# Side-chain swaps in a minibinder against a Streptomyces heme-binding protein

The surface covered by this binder was a largely helical patch on a heme-binding protein from Streptomyces, where a phenylalanine and nearby leucines lay among charged and polar side chains. The binder was a helical miniprotein of 67 residues. All structures and binding effects described here were predicted by computation, and none is an experimental finding.

Target sequence: MTTVEQLGATVTETRTITLAGAQQGITAALRKAEELGARVAIVVLDAGGHVQALARMDGAPAVATSVAQNKASTALVVRTPTNEFAEAIKQDAVLVSSLASQPGMALFSGGLPLVSDGTPVGSIGVSGGMGDEDLNVAQAGAAAIV

Starting binder: SFTPQQRLLIRIGKSSLRALPKKEARRLLRKIERARDGPSMEAALVEAFRAVGTPYLVRAVEVAFAN

Modelled complex:
């Protein structure tokens, strides 16, 4: 019998947003979107990047769903609001174009990491609004979760 | 004095520390707040973004503090 070399623990624990947390965030985000008169899609990802909950308002364009998911995925990976990350890298044209061409990336406003007690637990993404609406809606959703 | 791009990265660096354990976050915040020149600020921000796990922001810091 051959003993496998031990490199460390083989499993670990990951804190992540619950379905209840994601639904609470979506409810708050939808209220904010209605206050602003925006028609958006809202996506909440868990810590592993899987969709935990999703809502698309009646009248929001279908593309808003995929863009909202890409904003959430981007924020999860870069651990930074998507608008701030884009601003930070905008003068590196090679980096911007290389990242923008990757599946699951959206380098513009509306994605936020979700952090609880110093630990990333998921992300939220919003798309379909105008101006600052996607960010404002995402912020309202995030505030109801973390 | 820092450039507008450098000030943006300082702000992002400070806010990103929320994704770290409190002791490490406080240590790195003090390093950022005590940095008085480009080289010391670059080192503090690189350390912060490496700890957070955002390699693209490490690259952004290195570009913004070149020279």
């Amino acid at each position: 019998m051959t003993t496998v070399e031990q490199l460390g623990a083989t499993v670990t624990e990951t804190r992540t947003i619950t379905l209840a947390g994601a639904q609470q965030g979506i409810t708050a985000a939808l209220r904010k979107a209605e206050e602003l008169g925006a028609r958006v899609a809202i996506v909440v990802l868990d810590a592993g990047g899987h969709v935990q909950a999703l809502a698309r308002m009646d009248g929001a364009p279908a593309v808003a769903t995929s863009v909202a998911q890409n904003k959430a995925s981007t924020a999860l990976v870069v651990r930074t609001p998507t608008n701030e990350f884009a601003e930070a890298i905008k003068q590196d044209a090679v980096l911007v174009s290389s990242l923008a061409s990757q599946p699951g990336m959206a380098l513009f406003s509306g994605g936020l990491p979700l952090v609880s007690d110093g630990t990333p637990v998921g992300s939220i993404g919003v798309s379909g609004g105008m101006g600052d609406e996607d960010l404002n809606v995402a912020q309202a959703g995030a505030a109801a979760i973390v | 004095s820092f450039t507008p791009q450098q000030r943006l990265l300082i702000r992002i660096g400070k806010s990103s520390l929320r994704a770290l354990p409190k002791k490490e976050a406080r240590r790195l915040l003090r390093k950022i707040e005590r940095a008085r020149d480009g080289p010391s600020m670059e080192a503090a921000l690189v350390e912060a973004f490496r700890a957070v796990g955002t390699p693209y922001l490490v690259r952004a810091v290195e570009v913004a503090f070149a020279n």

At the start, the binder's helix 1 lay against target Glu84, Glu87 and Ala88. The end of helix 3 and the following loop met target Val78 and Arg79, while helix 4 covered target Phe85, Asp92, Leu95 and Leu99. Each step was made on the best design so far.

## 1. Ile12 to Leu and Leu57 to Arg

The first step changed binder Ile12, which rested on target Glu84, to Leu, and binder Leu57, which lay against target Phe85, to Arg. The pair ranked lower than the start and was dropped. The variant could not be placed reliably on the target. A charge in a hydrophobic contact was a plausible cause, but the two swaps were not separated.

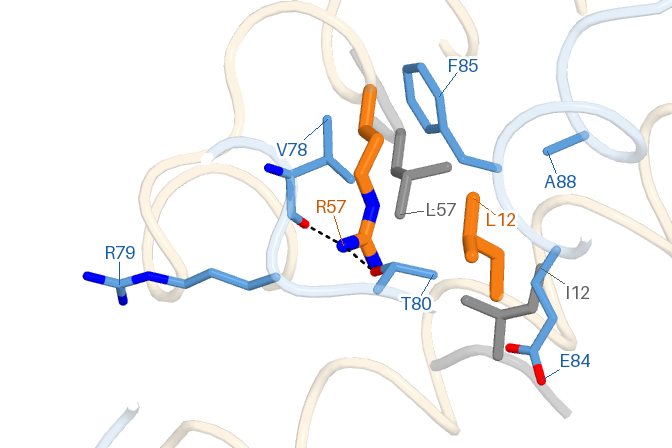
Binder Ile12 to Leu and Leu57 to Arg near target Glu84 and Phe85, with old side chains in gray, new ones in orange and target residues in blue. Here and below, any dashes link polar atoms that lie close in one sampled model; only those that persist from model to model count as bonds in the text.

## 2. Glu62 to Arg

Binder Glu62, on helix 4, had no consistent contact with the target and was changed to Arg. This swap was computed to be favorable and was carried forward. Arg62 found no lasting partner either, so the contacts did not explain the gain.

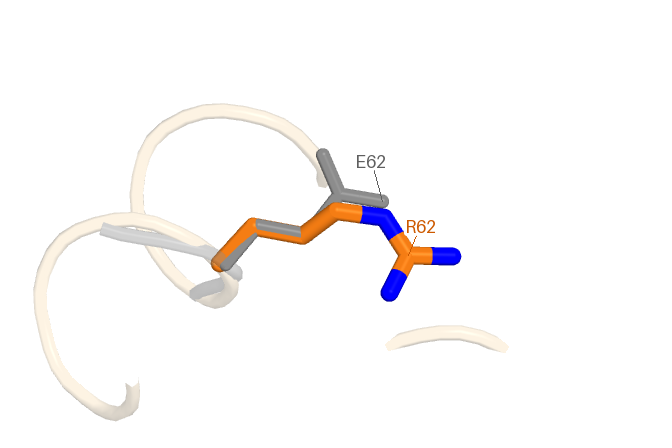
Binder Glu62 to Arg, with no target residue close enough to draw.

## 3. Arg59 to Lys

On helix 4, binder Arg59 formed a salt bridge with target Asp92 and leaned on target Leu95. Changing it to Lys was predicted to be damaging, so Arg stayed. No dependable binding mode emerged. Lysine keeps the charge, which suggested that arginine's reach or its broad, hydrogen-bonding guanidinium group mattered too.

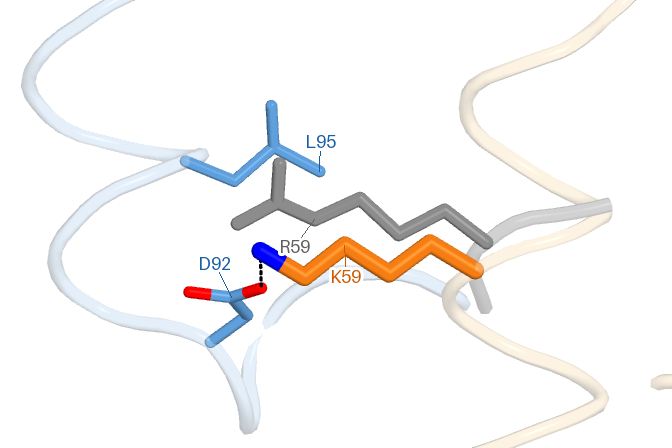
Binder Arg59 to Lys beside target Asp92 and Leu95.

## 4. Tyr56 to His

Binder Tyr56, whose ring sat against target Phe85, Leu95 and Leu99, was changed to His. The variant ranked far lower than the best design so far, and its position on the target was uncertain. A smaller, more polar ring probably covered this hydrophobic patch poorly.

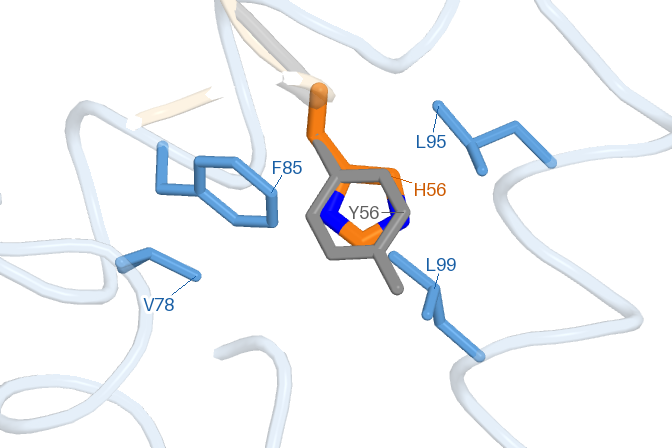
Binder Tyr56 to His, laid onto the earlier design's pose, with target Phe85, Leu95 and Leu99.

## 5. Ile12 to Asn

This step changed binder Ile12 to Asn, where helix 1 touched target Glu84. The swap was computed to be strongly unfavorable and gave no well-defined complex. Although glutamate is charged, its methylene groups offer a nonpolar surface, which isoleucine may have fitted better than a short amide could.

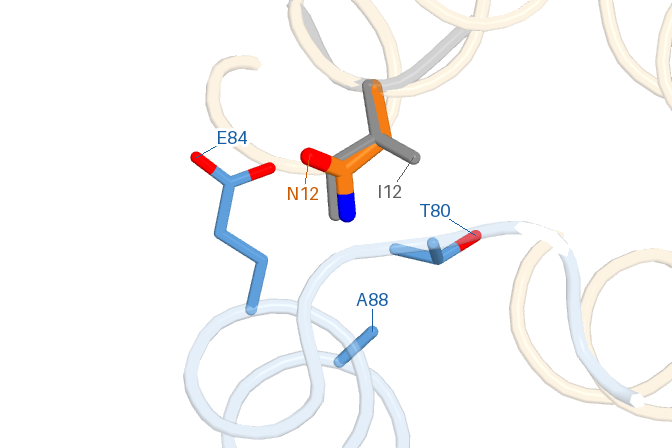
Binder Ile12 to Asn, laid onto the earlier design's pose, with target Thr80, Glu84 and Ala88.

## 6. Tyr56 to Gly

Binder Tyr56, on helix 4 and still facing target Phe85, Leu95 and Leu99, was next changed to Gly. This was predicted to be severely damaging, and the binder had no reliable placement. Glycine can destabilize a helix, but taken together with the histidine result, the simplest reading was that the patch needed a large hydrophobic cover.

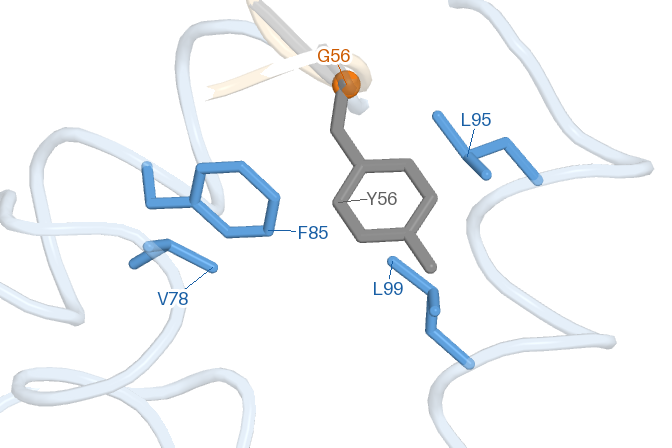
Binder Tyr56 to Gly, laid onto the earlier design's pose, with target Phe85, Leu95 and Leu99.

## 7. Gln5 to Leu

Early in helix 1, binder Gln5 made a hydrogen bond to the backbone of target Ala88. With Leu in its place, the design ranked far lower and was discarded. Its docking was uncertain. A leucine side chain cannot make that hydrogen bond, which may have been part of the cost.

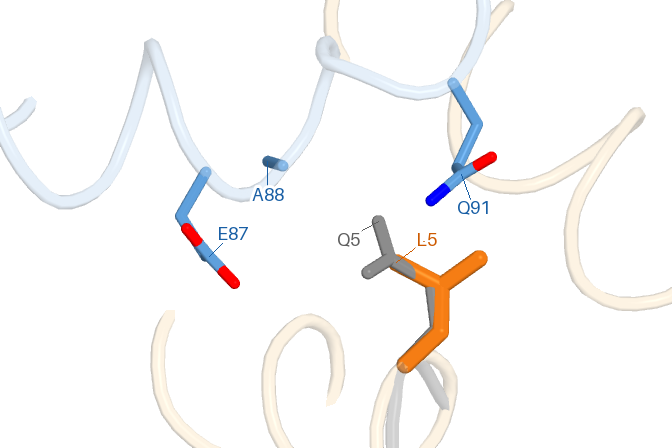
Binder Gln5 to Leu, laid onto the earlier design's pose, with target Glu87, Ala88 and Gln91.

## 8. Leu20 to Met and Ala60 to Met

Binder Leu20 and Ala60 both became Met. Leu20, in a loop, shared a main-chain hydrogen bond with target Gly118, while Ala60, on helix 4, grazed target Ala88 and Ile89. The combination was computed to be highly unfavorable and left no trustworthy interface. Methionine may have been too bulky for position 60, though neither swap was tried alone.

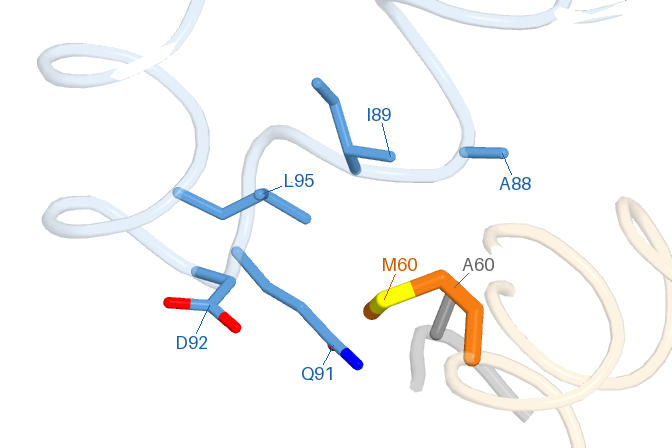
Binder Ala60 to Met near target Ala88, Ile89 and Leu95.

## 9. Ser15 to Arg and Val63 to Tyr

Binder Ser15 on helix 1 became Arg, and binder Val63 on helix 4 became Tyr. Neither old residue had engaged the target consistently. The pair ranked higher, and both swaps joined Arg62 in the best design so far.

Arg15 formed a salt bridge with target Glu84. Tyr63 lay against target Gln91 and Asp92 and made a hydrogen bond to the Gln91 backbone. Elsewhere, binder Leu9 gained contact with target Ala88, binder Ile12 shifted from target Glu84 to Thr80, and binder Ala19 and Leu20 let go of target Pro120 and Gly118, respectively. The longer side chains probably helped by reaching new polar partners, although the credit could not be divided.

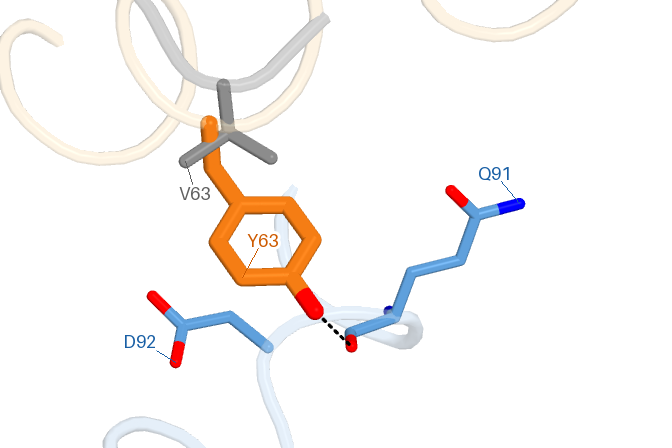
Binder Val63 to Tyr beside target Gln91 and Asp92.

## 10. Val52 to Trp and Leu57 to Thr

Binder Val52, which brushed target Arg79 from helix 3, became Trp, and binder Leu57, against target Phe85, became Thr. Together they were predicted to be damaging and were not kept.

Trp52 made hydrogen bonds with target Arg79 and pressed against both Arg79 and Pro120, and binder Thr54 gained contact with target Val78. Thr57, however, only skimmed target Val78, Thr80 and Phe85. Looser packing at Phe85 may have outweighed the additions, but the tryptophan could have carried its own cost.

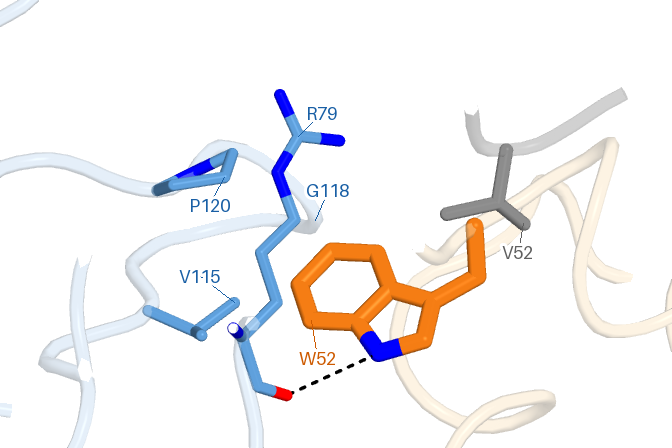
Binder Val52 to Trp near target Arg79, Val115 and Pro120.

## 11. Ile12 to Gln and Val52 to Glu

Here binder Ile12, now resting on target Thr80, became Gln, and binder Val52, lightly touching target Arg79, became Glu. The design ranked far lower, with no convincing arrangement on the target. An amide at position 12 recalled step 5 and again suggested lost nonpolar packing, though this step could not apportion the effect.

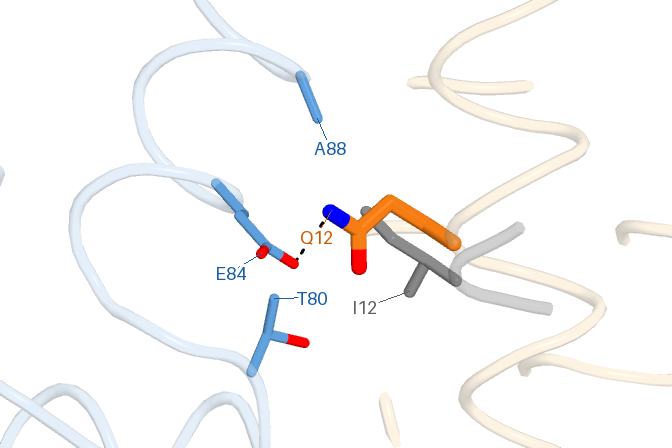
Binder Ile12 to Gln near target Thr80, Glu84 and Ala88.

## 12. Arg59 to Phe

Binder Arg59, the partner of target Asp92 and Leu95, was changed to Phe. The swap was computed to be very unfavorable, and the complex was poorly defined. A phenyl ring can lie against leucine but cannot form a salt bridge. Alongside the lysine result, this pointed to a need for both the charge and the shape of arginine.

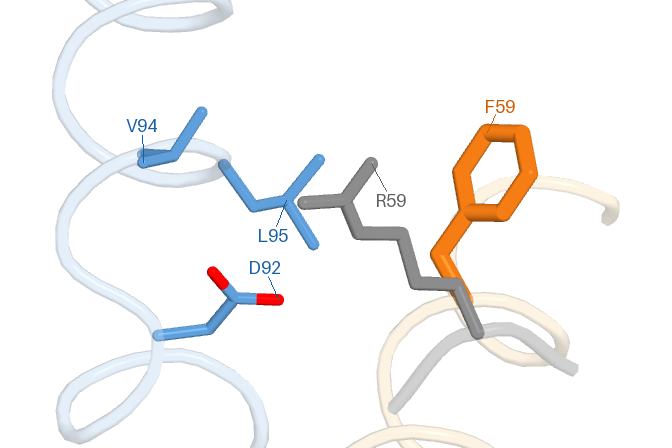
Binder Arg59 to Phe beside target Asp92, Val94 and Leu95.

## 13. Ala19 to Met

At the end of helix 1, binder Ala19 made only glancing contact with target Gly118. Its change to Met was predicted to be advantageous and was carried forward. Met19 settled against target Arg79 and Val115, binder Arg18 also met Val115, and binder Ile12 regained target Glu84. The long, flexible side chain probably filled space that alanine had left open, extending the interface onto a target strand.

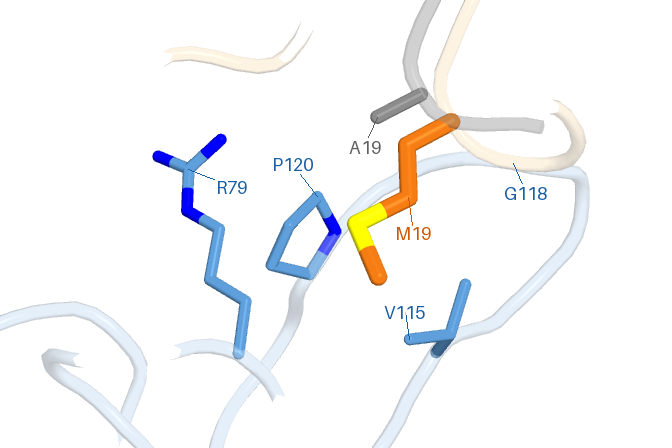
Binder Ala19 to Met with target Arg79, Val115, Gly118 and Pro120.

## 14. Leu9 to Trp and Tyr63 to His

Binder Leu9, on helix 1 against target Ala88, became Trp, while binder Tyr63, which engaged target Gln91 and Asp92, became His. This variant ranked far below the best design so far and could not be positioned with confidence. Tryptophan may have crowded Ala88, or histidine may have fallen short of the Gln91 backbone, or both.

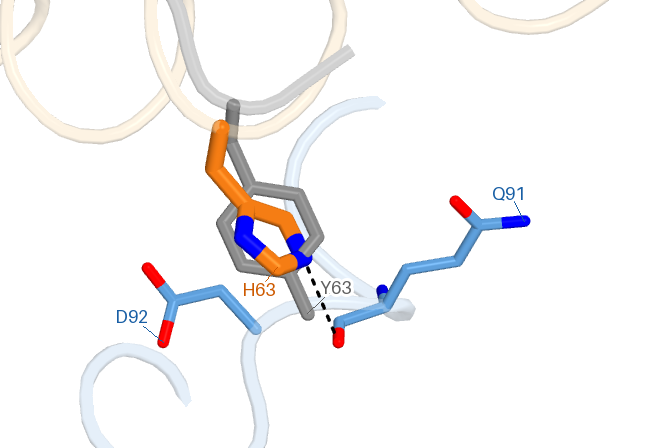
Binder Tyr63 to His beside target Gln91 and Asp92.

## 15. Gln5 to Tyr

Binder Gln5, still hydrogen-bonded to the backbone of target Ala88, was changed to Tyr. The swap was predicted to be highly damaging.

Yet Tyr5 kept that bond and lay against target Ala88 and Gln91, while binder Met19 and Val52 gained packing with target Pro113 and Arg79, respectively. In exchange, binder Leu8 lost target Ala88, Ile12 lost Thr80 and Tyr63 lost Asp92. The ring may have shifted the binder's seating. Considering leucine as well, the position seemed to need a hydrogen bond from a slender side chain.

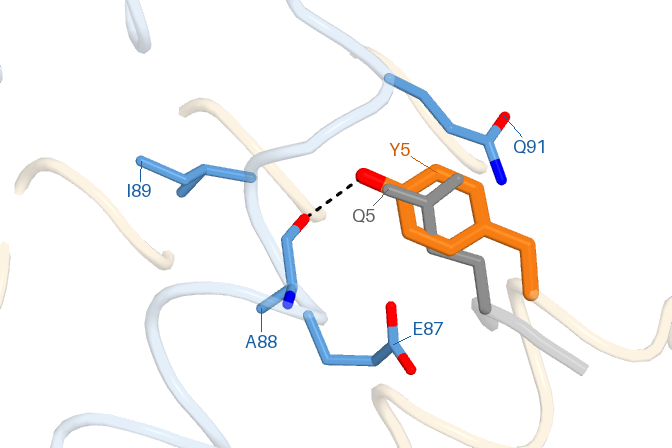
Binder Gln5 to Tyr near target Glu87, Ala88 and Gln91.

## 16. Val52 to Glu

Binder Val52, whose backbone now made a hydrogen bond to target Arg79, was changed to Glu on its own. The design ranked lower, so Val remained. Glu52 kept the bond and added packing and a salt bridge with Arg79, while binder Thr54 lost its contact there. Exposed salt bridges often contribute little, and this one perhaps did not repay the disturbance.

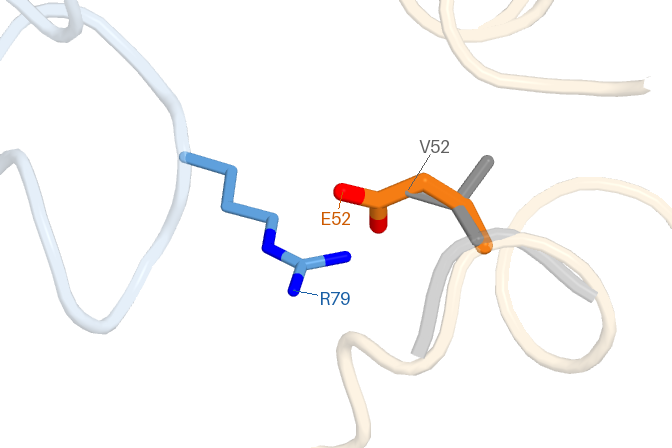
Binder Val52 to Glu beside target Arg79.

## 17. Pro39 to Ala

Binder Pro39, on helix 3 and without a regular target partner, was changed to Ala. The ranking was essentially unchanged, and the swap was not adopted. Ala39 made no persistent contact either, as expected for a position outside the interface.

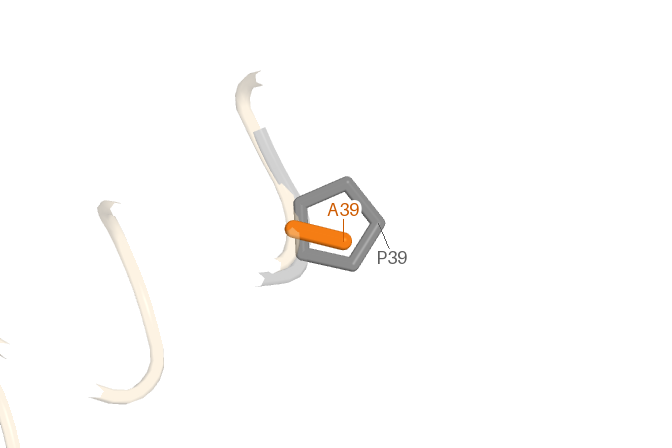
Binder Pro39 to Ala, with no target residue close enough to draw.

## 18. Arg15 to His

Binder Arg15, salt-bridged to target Glu84, was changed to His. This was computed to be unfavorable, and Arg stayed. His15 held no stable contact, and binder Leu9 and Ile12 lost target Ala88 and Thr80, respectively. Binder Met19 gained target Pro113 and Pro120, and binder Val52 gained packing with target Arg79. Histidine is shorter and mostly neutral, so the missing salt bridge was the likely cost.

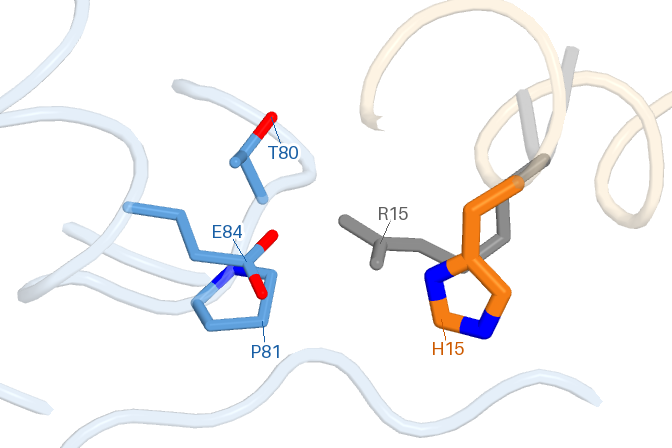
Binder Arg15 to His near target Thr80, Pro81 and Glu84.

## The final design and what the target wanted

The best design overall came from step 13 and carried Ser15 to Arg, Ala19 to Met, Glu62 to Arg and Val63 to Tyr. It ranked far higher than the start, and its interface was predicted with confidence.

Final binder: SFTPQQRLLIRIGKRSLRMLPKKEARRLLRKIERARDGPSMEAALVEAFRAVGTPYLVRAVRYAFAN

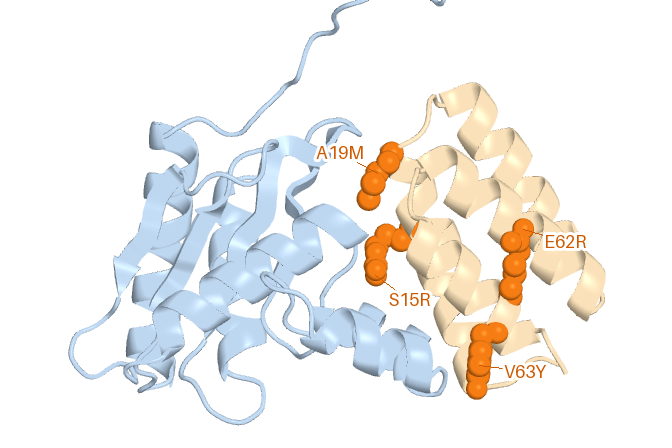
The final complex, with the target in pale blue, the binder in pale orange and side chains that differ from the start as orange spheres.

On helix 4, the predictions favored a large aromatic residue, binder Tyr56, over target Phe85, Leu95 and Leu99, with the nonpolar Leu57 alongside. They preferred arginine at binder position 59 for target Asp92, and designs with Tyr63 reaching the backbone of target Gln91, although that residue was never varied alone.

On helix 1, they favored a slim hydrogen-bond donor at position 5 for target Ala88, aliphatic packing at 12, arginine at 15 for target Glu84, and methionine at 19 for target Arg79 and Val115. Binder Leu8 and Leu9 added packing, while Val52 and Thr54 held target Arg79. Binder Arg62 was favored without an evident contact.

The predictions argued against shrinking binder position 56, making 12 polar, replacing the arginines at 15 and 59, or putting an acid at 52. They also warned against judging a swap by its own new contacts: Tyr5 and Glu52 each gained some while other binder residues lost theirs, and both designs ranked lower.